Designing a nanobody against ribonuclease VapC

The target was ribonuclease VapC from an unclassified member of the Gemmatimonadota: MGPRILVDTGAWLAVFHRRDQYHDPAAAELRRLRAARTPLVVTNLVLAELHLHLVHGLGPARAADHLETLKSDPLIEEVFADQDLQAAALADWIRRFDDQAFTFTDAVSFALMRARRIPAAFTFDRHFSVAGFRMVPAGRR

The starting binder was a nanobody of 112 residues: EVQLVESGGGLVQAGGSLRLSCVASGISSGSEWLAWYRQPPGNERDWVATIDDDDTDYADSVKGRFTVSRDNAKNTLYLQMNSLEPEDTATYYCWDLEKAIWGQGTLVTVSS

A model of the two together, with the target as the first chain:
Amino acid sequence: MGPRILVDTGAWLAVFHRRDQYHDPAAAELRRLRAARTPLVVTNLVLAELHLHLVHGLGPARAADHLETLKSDPLIEEVFADQDLQAAALADWIRRFDDQAFTFTDAVSFALMRARRIPAAFTFDRHFSVAGFRMVPAGRR
Amino acid sequence: EVQLVESGGGLVQAGGSLRLSCVASGISSGSEWLAWYRQPPGNERDWVATIDDDDTDYADSVKGRFTVSRDNAKNTLYLQMNSLEPEDTATYYCWDLEKAIWGQGTLVTVSS
Repeated sequence: MGPRILVDTGAWLAVFHRRDQYHDPAAAELRRLRAARTPLVVTNLVLAELHLHLVHGLGPARAADHLETLKSDPLIEEVFADQDLQAAALADWIRRFDDQAFTFTDAVSFALMRARRIPAAFTFDRHFSVAGFRMVPAGRR
Repeated sequence: EVQLVESGGGLVQAGGSLRLSCVASGISSGSEWLAWYRQPPGNERDWVATIDDDDTDYADSVKGRFTVSRDNAKNTLYLQMNSLEPEDTATYYCWDLEKAIWGQGTLVTVSS
């Protein structure tokens, strides 16, 4: 079993939207991760963000279908952003990197990655590299 | 109470080399997940390199020129910087990712 990979909102959007500029590399990376049976981690905040975008982009029925698929996938662990994760996100990421525009959702992901020793994320958001984490698919640092 | 102290910065000509040190103490002593960042004048902090136990990773702009390493007996993180360019001019910071602590920084100036 390989190391866990955190998946952010933008990666899911790239997978689900065929016209996304990152669709092809996102689809390829998801296939690679699933073929390797890599455990994937998402937060409830990422799922909420994702659902909002999917409703506007695909409509409510398709958005619900995608969310149900993700929640039922045995390779995907949903982690709820508890009080400790939220406090760490604010104190250790948002306040410590006062020259960066980290969203609260991203900062909770960073705090989770640290707490669980998850060194890499499936993402196209350069903020993950700025926060000190590896981005997959490779080719952006 | 100072947990991370950087040193080794200074003025160097383009093409030259420098080795930065970051001595960890207190709650940062024994931390295994450490990183180097740099802040060019008037710009945001950029990630440079990370060490997690024995695993290292580098920003594309420094890959092949910079090497991060650690001496556990001395609780010291190093950054070996070779083939320096004027674009490498910045204040270099050590970051303890485990404890969320910044060092004070050491200034590196690369002249042409």

Residues are numbered sequentially along each chain, without an antibody scheme. The site combined the target's aromatic Trp93, Phe97 and Phe133 with exposed backbone from Val130 to Gly132 and several arginines, including Arg96, Arg114, Arg117 and Arg141. The nanobody met it with all three CDR loops and with framework residues such as Tyr37, Trp47 and Trp102.

Every structure and binding outcome here was computed rather than measured. Each variant was made from the running best and compared with it.

1. We begin in the binder's CDR2 with Ala59Gly, at an alanine that only grazed the target's Arg141. This variant was predicted to bind more weakly than the starting design. It had no reliable pose, so contacts could not explain the loss, although glycine may have made the backbone too flexible.

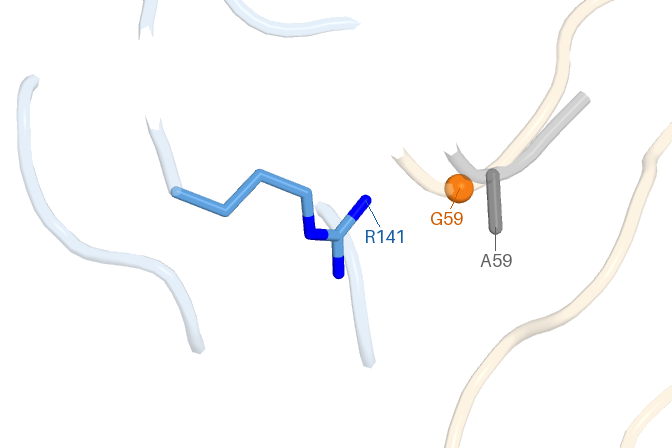
Ala59Gly is shown near the target's Arg141, with the old side chain in gray, the new residue in orange and the target in blue. Only one of the repeated predictions is pictured each time, with dashes for its possible hydrogen bonds; a bond that most other predictions lack is treated as absent in the text.

2. Ala100Ile changed a CDR3 alanine that lay against the target's Asp92 and hydrogen-bonded through its backbone to the target's Arg96. With this mutation, the modelled complex was less stable. The binder could not be placed with confidence, and a branched side chain may have been too bulky for so close an approach.

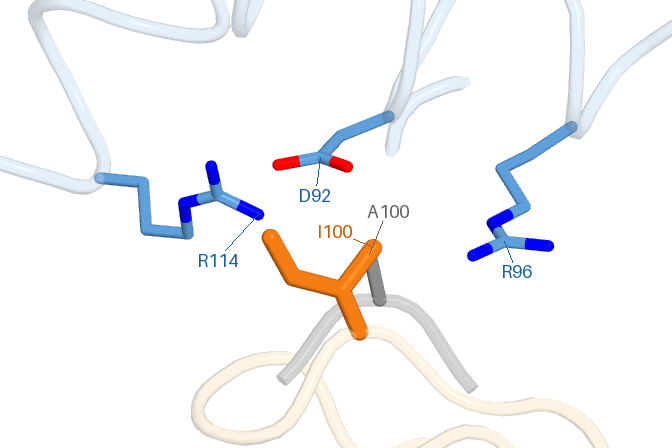
Ala100Ile is overlaid on the earlier pose, beside the target's Asp92, Arg96 and Arg114.

3. Trp33Phe replaced the CDR1 tryptophan that rested on the target's Arg114, Arg117 and Phe133. The target was predicted to find this binder a much looser partner. No dependable pose emerged. Phenylalanine is still aromatic, but its smaller ring probably could not span the same surface.

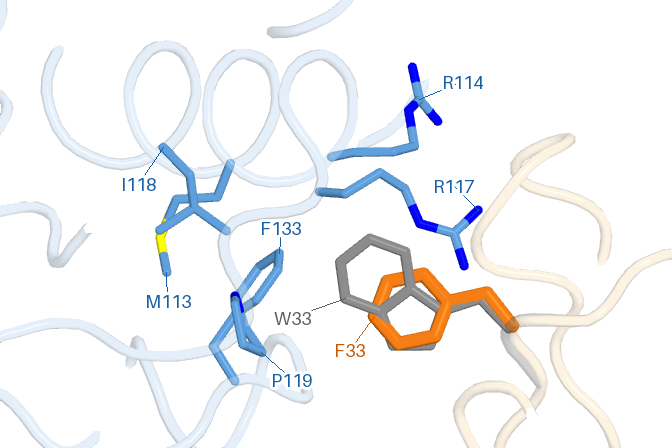
Trp33Phe is placed on the earlier pose, among target residues including Arg114, Arg117 and Phe133.

4. Leu97Glu altered a CDR3 leucine that touched the target's Trp93 and Arg114, with a backbone hydrogen bond to the latter. The mutation was predicted to be strongly detrimental to binding, and the new contacts were uncertain. Despite the nearby arginine, burying a carboxylate beside a tryptophan was probably costly.

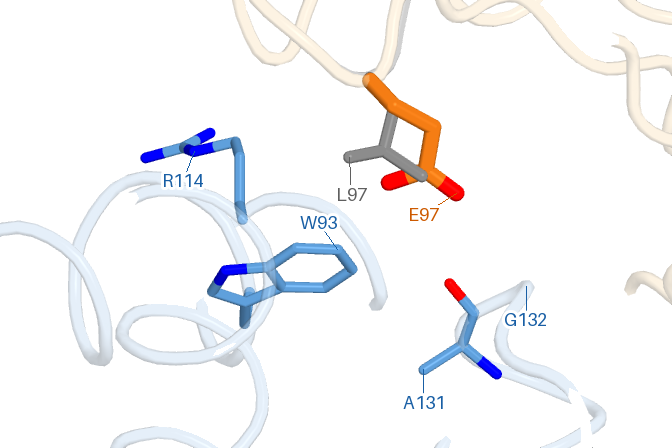
Leu97Glu is superimposed on the earlier pose, near the target's Trp93 and Arg114.

5. Ala100Lys returned to the binder's alanine beside the target's Asp92 and Arg96. The computed result was a far looser binder, with no trustworthy pose. Lysine might have paired with the aspartate, but it also brought bulk and positive charge toward the arginine. Together with the isoleucine result, this suggested that space was limited.

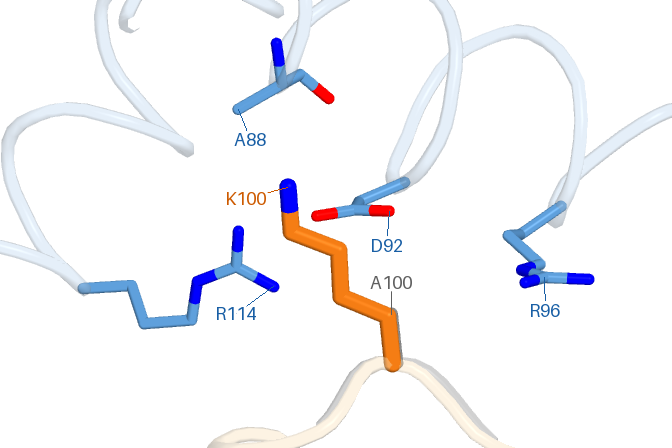
Ala100Lys is laid onto the earlier pose, with the target's Ala88, Asp92, Arg96 and Arg114.

6. Trp95Leu exchanged the CDR3 tryptophan that leaned on the target's Arg96 and Phe97. This variant was predicted to bind more weakly, so the starting design remained the running best. The pose was unresolved, but leucine presumably lacked the broad, flat face that suits arginine and aromatic neighbours.

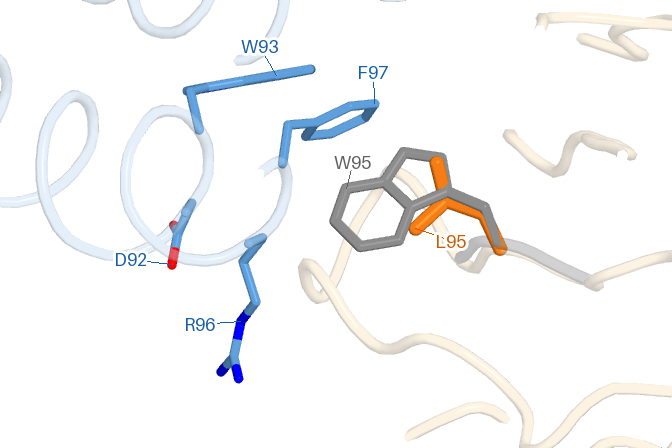
Trp95Leu is overlaid on the earlier pose, next to the target's Trp93, Arg96 and Phe97.

7. Asp52Leu and Glu98Tyr replaced two binder acids, in CDR2 and CDR3, that both formed salt bridges with the target's Arg117. With the pair, the modelled complex was more stable, and both were carried forward. Leu52 brushed the target's Arg117 and Pro119, while Tyr98 lay against its Arg114 and hydrogen-bonded to Arg117. The binder's Asp53 took up a salt bridge to that same Arg117, its Trp33 reached the target's Pro119, and its Leu97 traded packing against the target's Arg114 for Phe133. The binder seemed to gain packing while keeping a charge pair, though neither mutation could be credited alone.

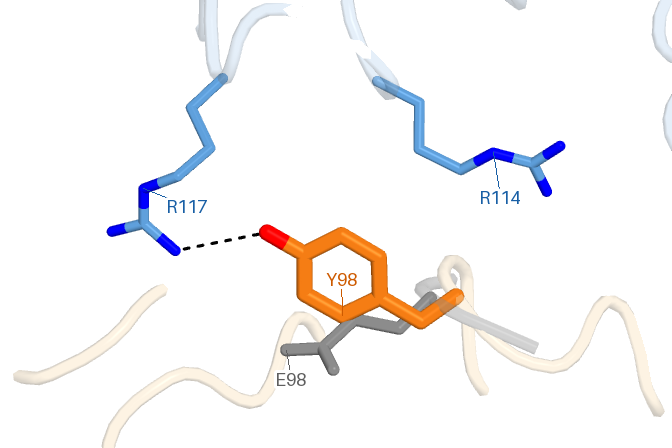
Glu98Tyr is shown with the target's Arg114 and Arg117.

8. Ser31Thr changed a CDR1 serine in faint contact with the target's Arg117, and Asp57Val changed a CDR2 aspartate salt-bridged to the target's Arg141. The target was expected to find this variant a much looser partner. There was no firm pose to inspect. Loss of the charge pair was a plausible cause, but the threonine could also have contributed.

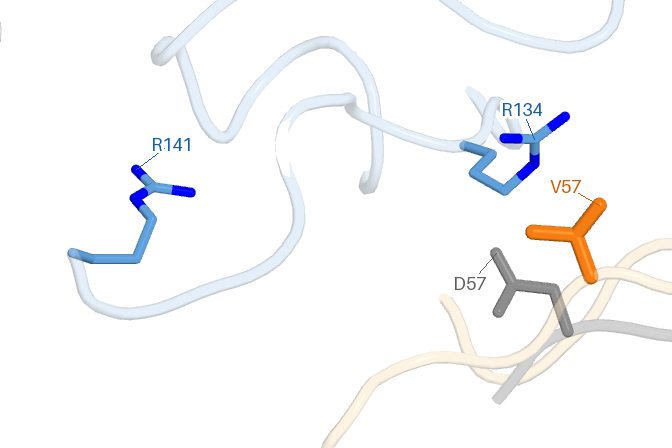
Asp57Val is shown beside the target's Arg134 and Arg141.

9. Leu97Ser shortened the binder's leucine, which by now sat against the target's Trp93 and Phe133. The predicted effect on binding was severely detrimental. Serine kept the backbone hydrogen bond to the target's Arg114 but lost both aromatic contacts, and the binder's Trp33 came away from the target's Arg117. The backbone bond alone was apparently not enough.

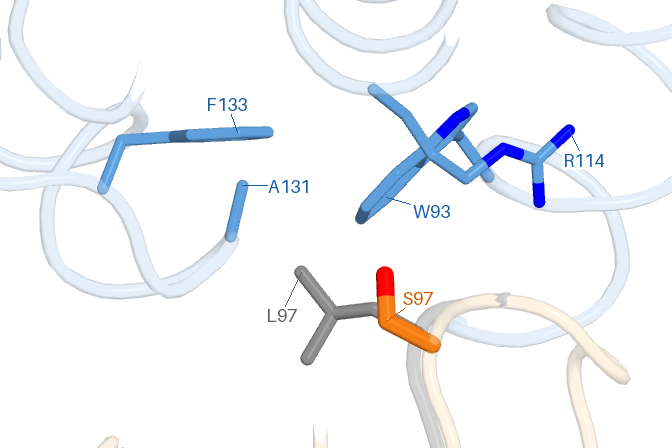
Leu97Ser is shown among the target's Trp93, Arg114, Ala131 and Phe133.

10. Ala59Arg put a long, charged side chain where the binder's alanine had skimmed the target's Arg141. The prediction was a tighter binder, and it became the running best. Arg59 lay near the target's Arg126, a meeting of like charges that did not explain the gain. The binder's Leu97 did regain its packing against the target's Arg114, so the benefit may have been indirect.

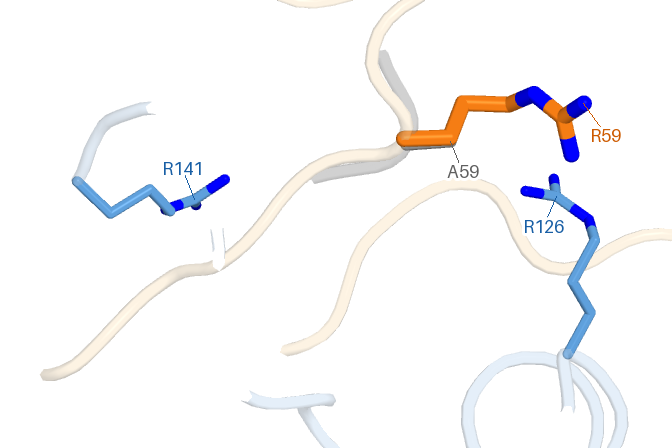
Ala59Arg is shown with the target's Arg126 and Arg141.

11. Leu52Glu and Asp57Gln changed two CDR2 residues, the leucine now resting on the target's Pro119 and the aspartate paired with its Arg141. This variant was predicted to bind far more weakly than the running best, and it gave no reliable pose. Putting charge against proline and neutralizing an arginine's partner could each have hurt.

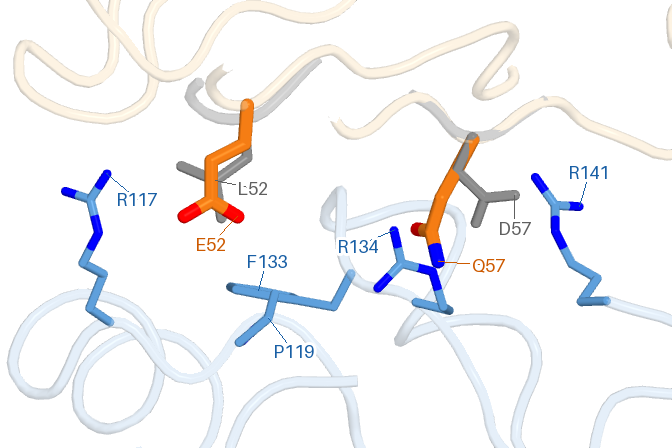
Leu52Glu and Asp57Gln are placed on the earlier pose, near target residues including Pro119 and Arg141.

12. Asp53Pro and Tyr98Arg replaced two binder partners of the target's Arg117, with the tyrosine also covering the target's Arg114. With both mutations, the computed complex was much less stable, and its geometry was uncertain. Proline removed an acid and may have distorted CDR2, while the new arginine probably faced repulsion from those on the target.

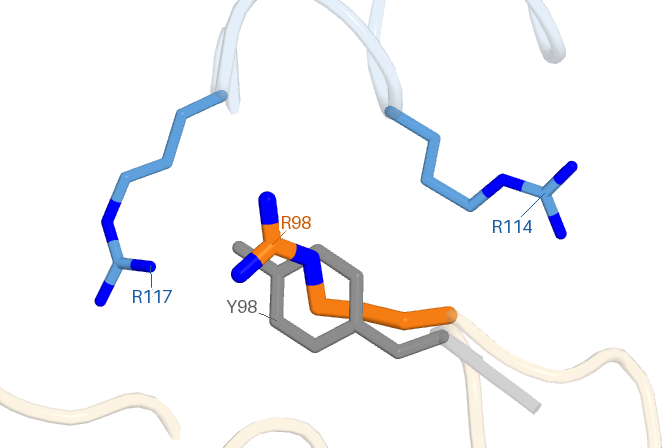
Tyr98Arg is superimposed on the earlier pose, beside the target's Arg114 and Arg117.

13. Asp53Asn, on its own, swapped the binder's acid facing the target's Arg117 for an amide. The target was predicted to find this a looser partner. Asparagine made no lasting contact with the target. Because the two side chains are so alike in shape, the negative charge was probably what mattered.

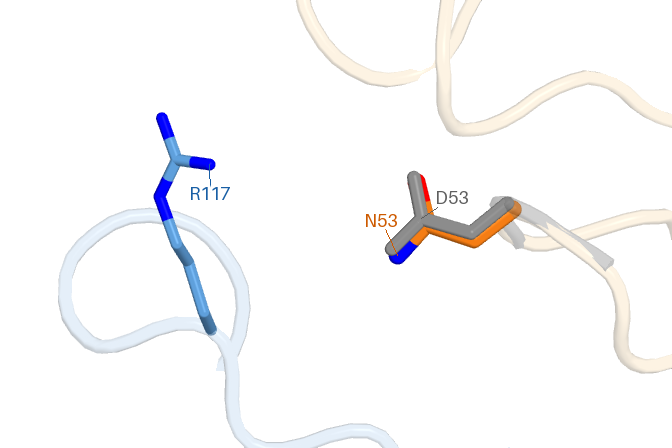
Asp53Asn is shown with the target's Arg117.

14. Leu52Ser and Asp57Asn revisited the binder residues that met the target's Pro119 and Arg141. Together they were predicted to be highly detrimental. The pose shifted, leaving Ser52 without a steady partner and Asn57 just reaching the target's Arg134. The binder's Trp33 lost the target's Arg114, and the binder's Asp53 lost its salt bridge. One or both of the replaced residues may therefore have helped to hold the loops in place.

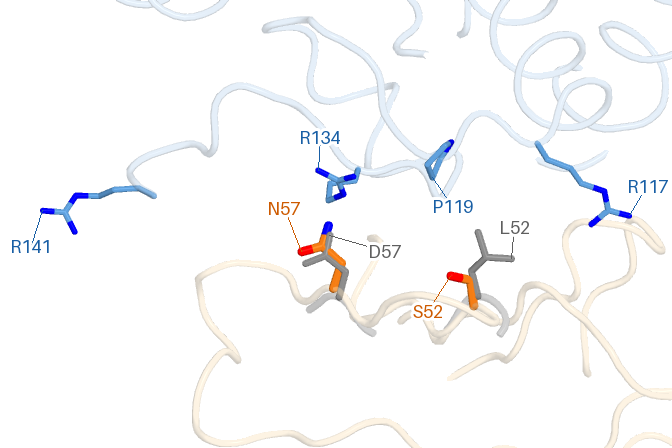
Leu52Ser and Asp57Asn are shown with the target's Arg117, Pro119, Arg134 and Arg141.

15. Tyr98Leu replaced the binder's tyrosine that lay along the target's Arg114 and hydrogen-bonded to its Arg117. Predicted binding was about on par with the running best, and tyrosine was retained. Leucine preserved the packing without the hydrogen bond, which suggested that this bond added little.

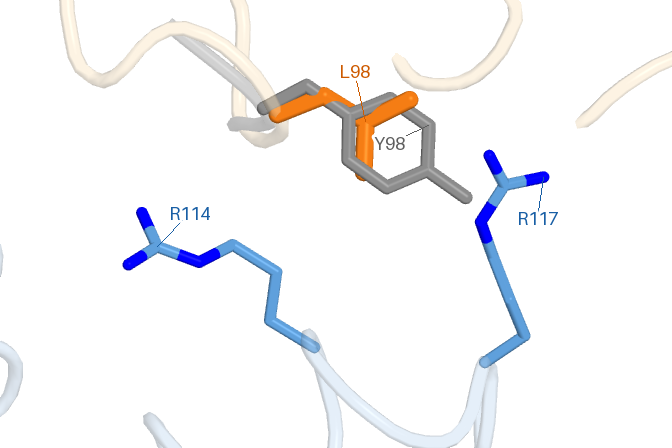
Tyr98Leu is shown next to the target's Arg114 and Arg117.

16. Leu97Tyr introduced a ring where the binder's leucine touched the target's Trp93, Arg114 and Phe133. This variant was predicted to bind far more strongly and became the running best. Tyrosine kept both aromatic contacts and the backbone bond to Arg114, and it also pressed against the target's Gly132 and hydrogen-bonded to that residue's backbone. Nearby, the binder's Trp33 reached the target's Met113, while the binder's Tyr37 and Trp47 exchanged some contacts along the target's Ser129 to Gly132. The longer side chain probably filled the space better while finding a partner for its hydroxyl.

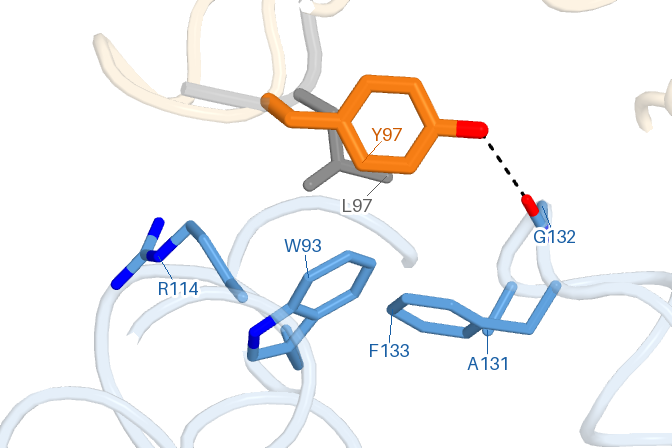
Leu97Tyr is shown among the target's Trp93, Arg114, Gly132 and Phe133.

17. Tyr97His changed that same binder residue, set against the target's Trp93, Gly132 and Phe133. With histidine, the modelled complex was much less stable. The aromatic contacts and the backbone bond to the target's Arg114 survived, but both interactions with Gly132 disappeared, as did the contact between the binder's Trp33 and the target's Met113. The smaller, more polar ring apparently could not reach far enough.

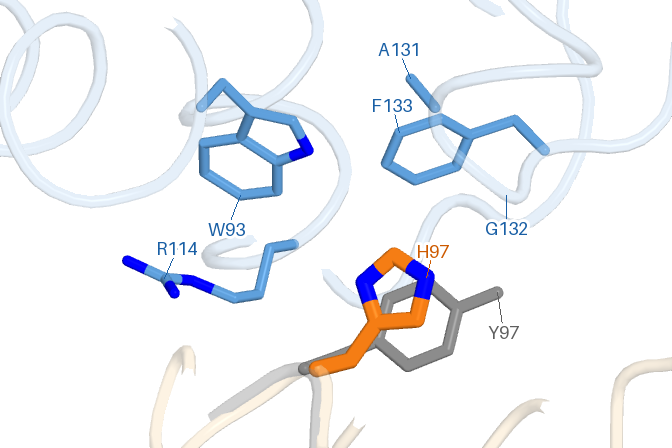
Tyr97His is shown with the target's Trp93, Arg114, Gly132 and Phe133.

The best design overall was variant 16, which carried Asp52Leu, Ala59Arg, Leu97Tyr and Glu98Tyr. It was predicted to bind far more strongly than the starting design, with a confidently modelled interface.

Its sequence was: EVQLVESGGGLVQAGGSLRLSCVASGISSGSEWLAWYRQPPGNERDWVATILDDDTDYRDSVKGRFTVSRDNAKNTLYLQMNSLEPEDTATYYCWDYYKAIWGQGTLVTVSS

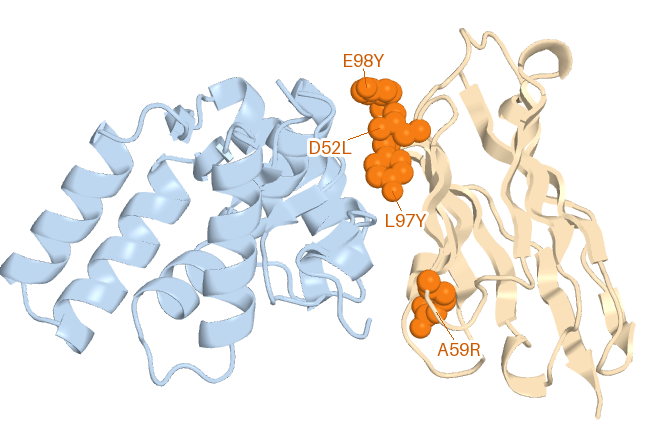
The final complex is shown with the target in pale blue, the binder in pale orange and the mutated side chains as orange spheres.

So what did this target want from a binder? The predictions favored large aromatics at the binder's Trp33, Trp95 and Tyr97, spread across the target's aromatic residues and arginines. Tyrosine at 97 gave the largest predicted gain, probably by reaching the backbone of the target's Gly132. The framework's Tyr37 and Trp102 also hydrogen-bonded to target backbone, although neither was varied.

Around that core, the predictions favored an acid at binder position 53 for the target's Arg117, tyrosine or leucine at 98 to cover the target's Arg114, and a small alanine at 100. The binder's Leu52 and Asp57 seemed worth keeping, but neither was changed alone, and the salt bridge from Asp57 was absent from the final model. Arginine was preferred at binder position 59 for reasons that remained unclear.

The binder changes to avoid, by these predictions, were shrinking Trp33 or Trp95, putting glutamate, serine or histidine at 97, adding bulk at 100, neutralizing 53 and placing glycine at 59.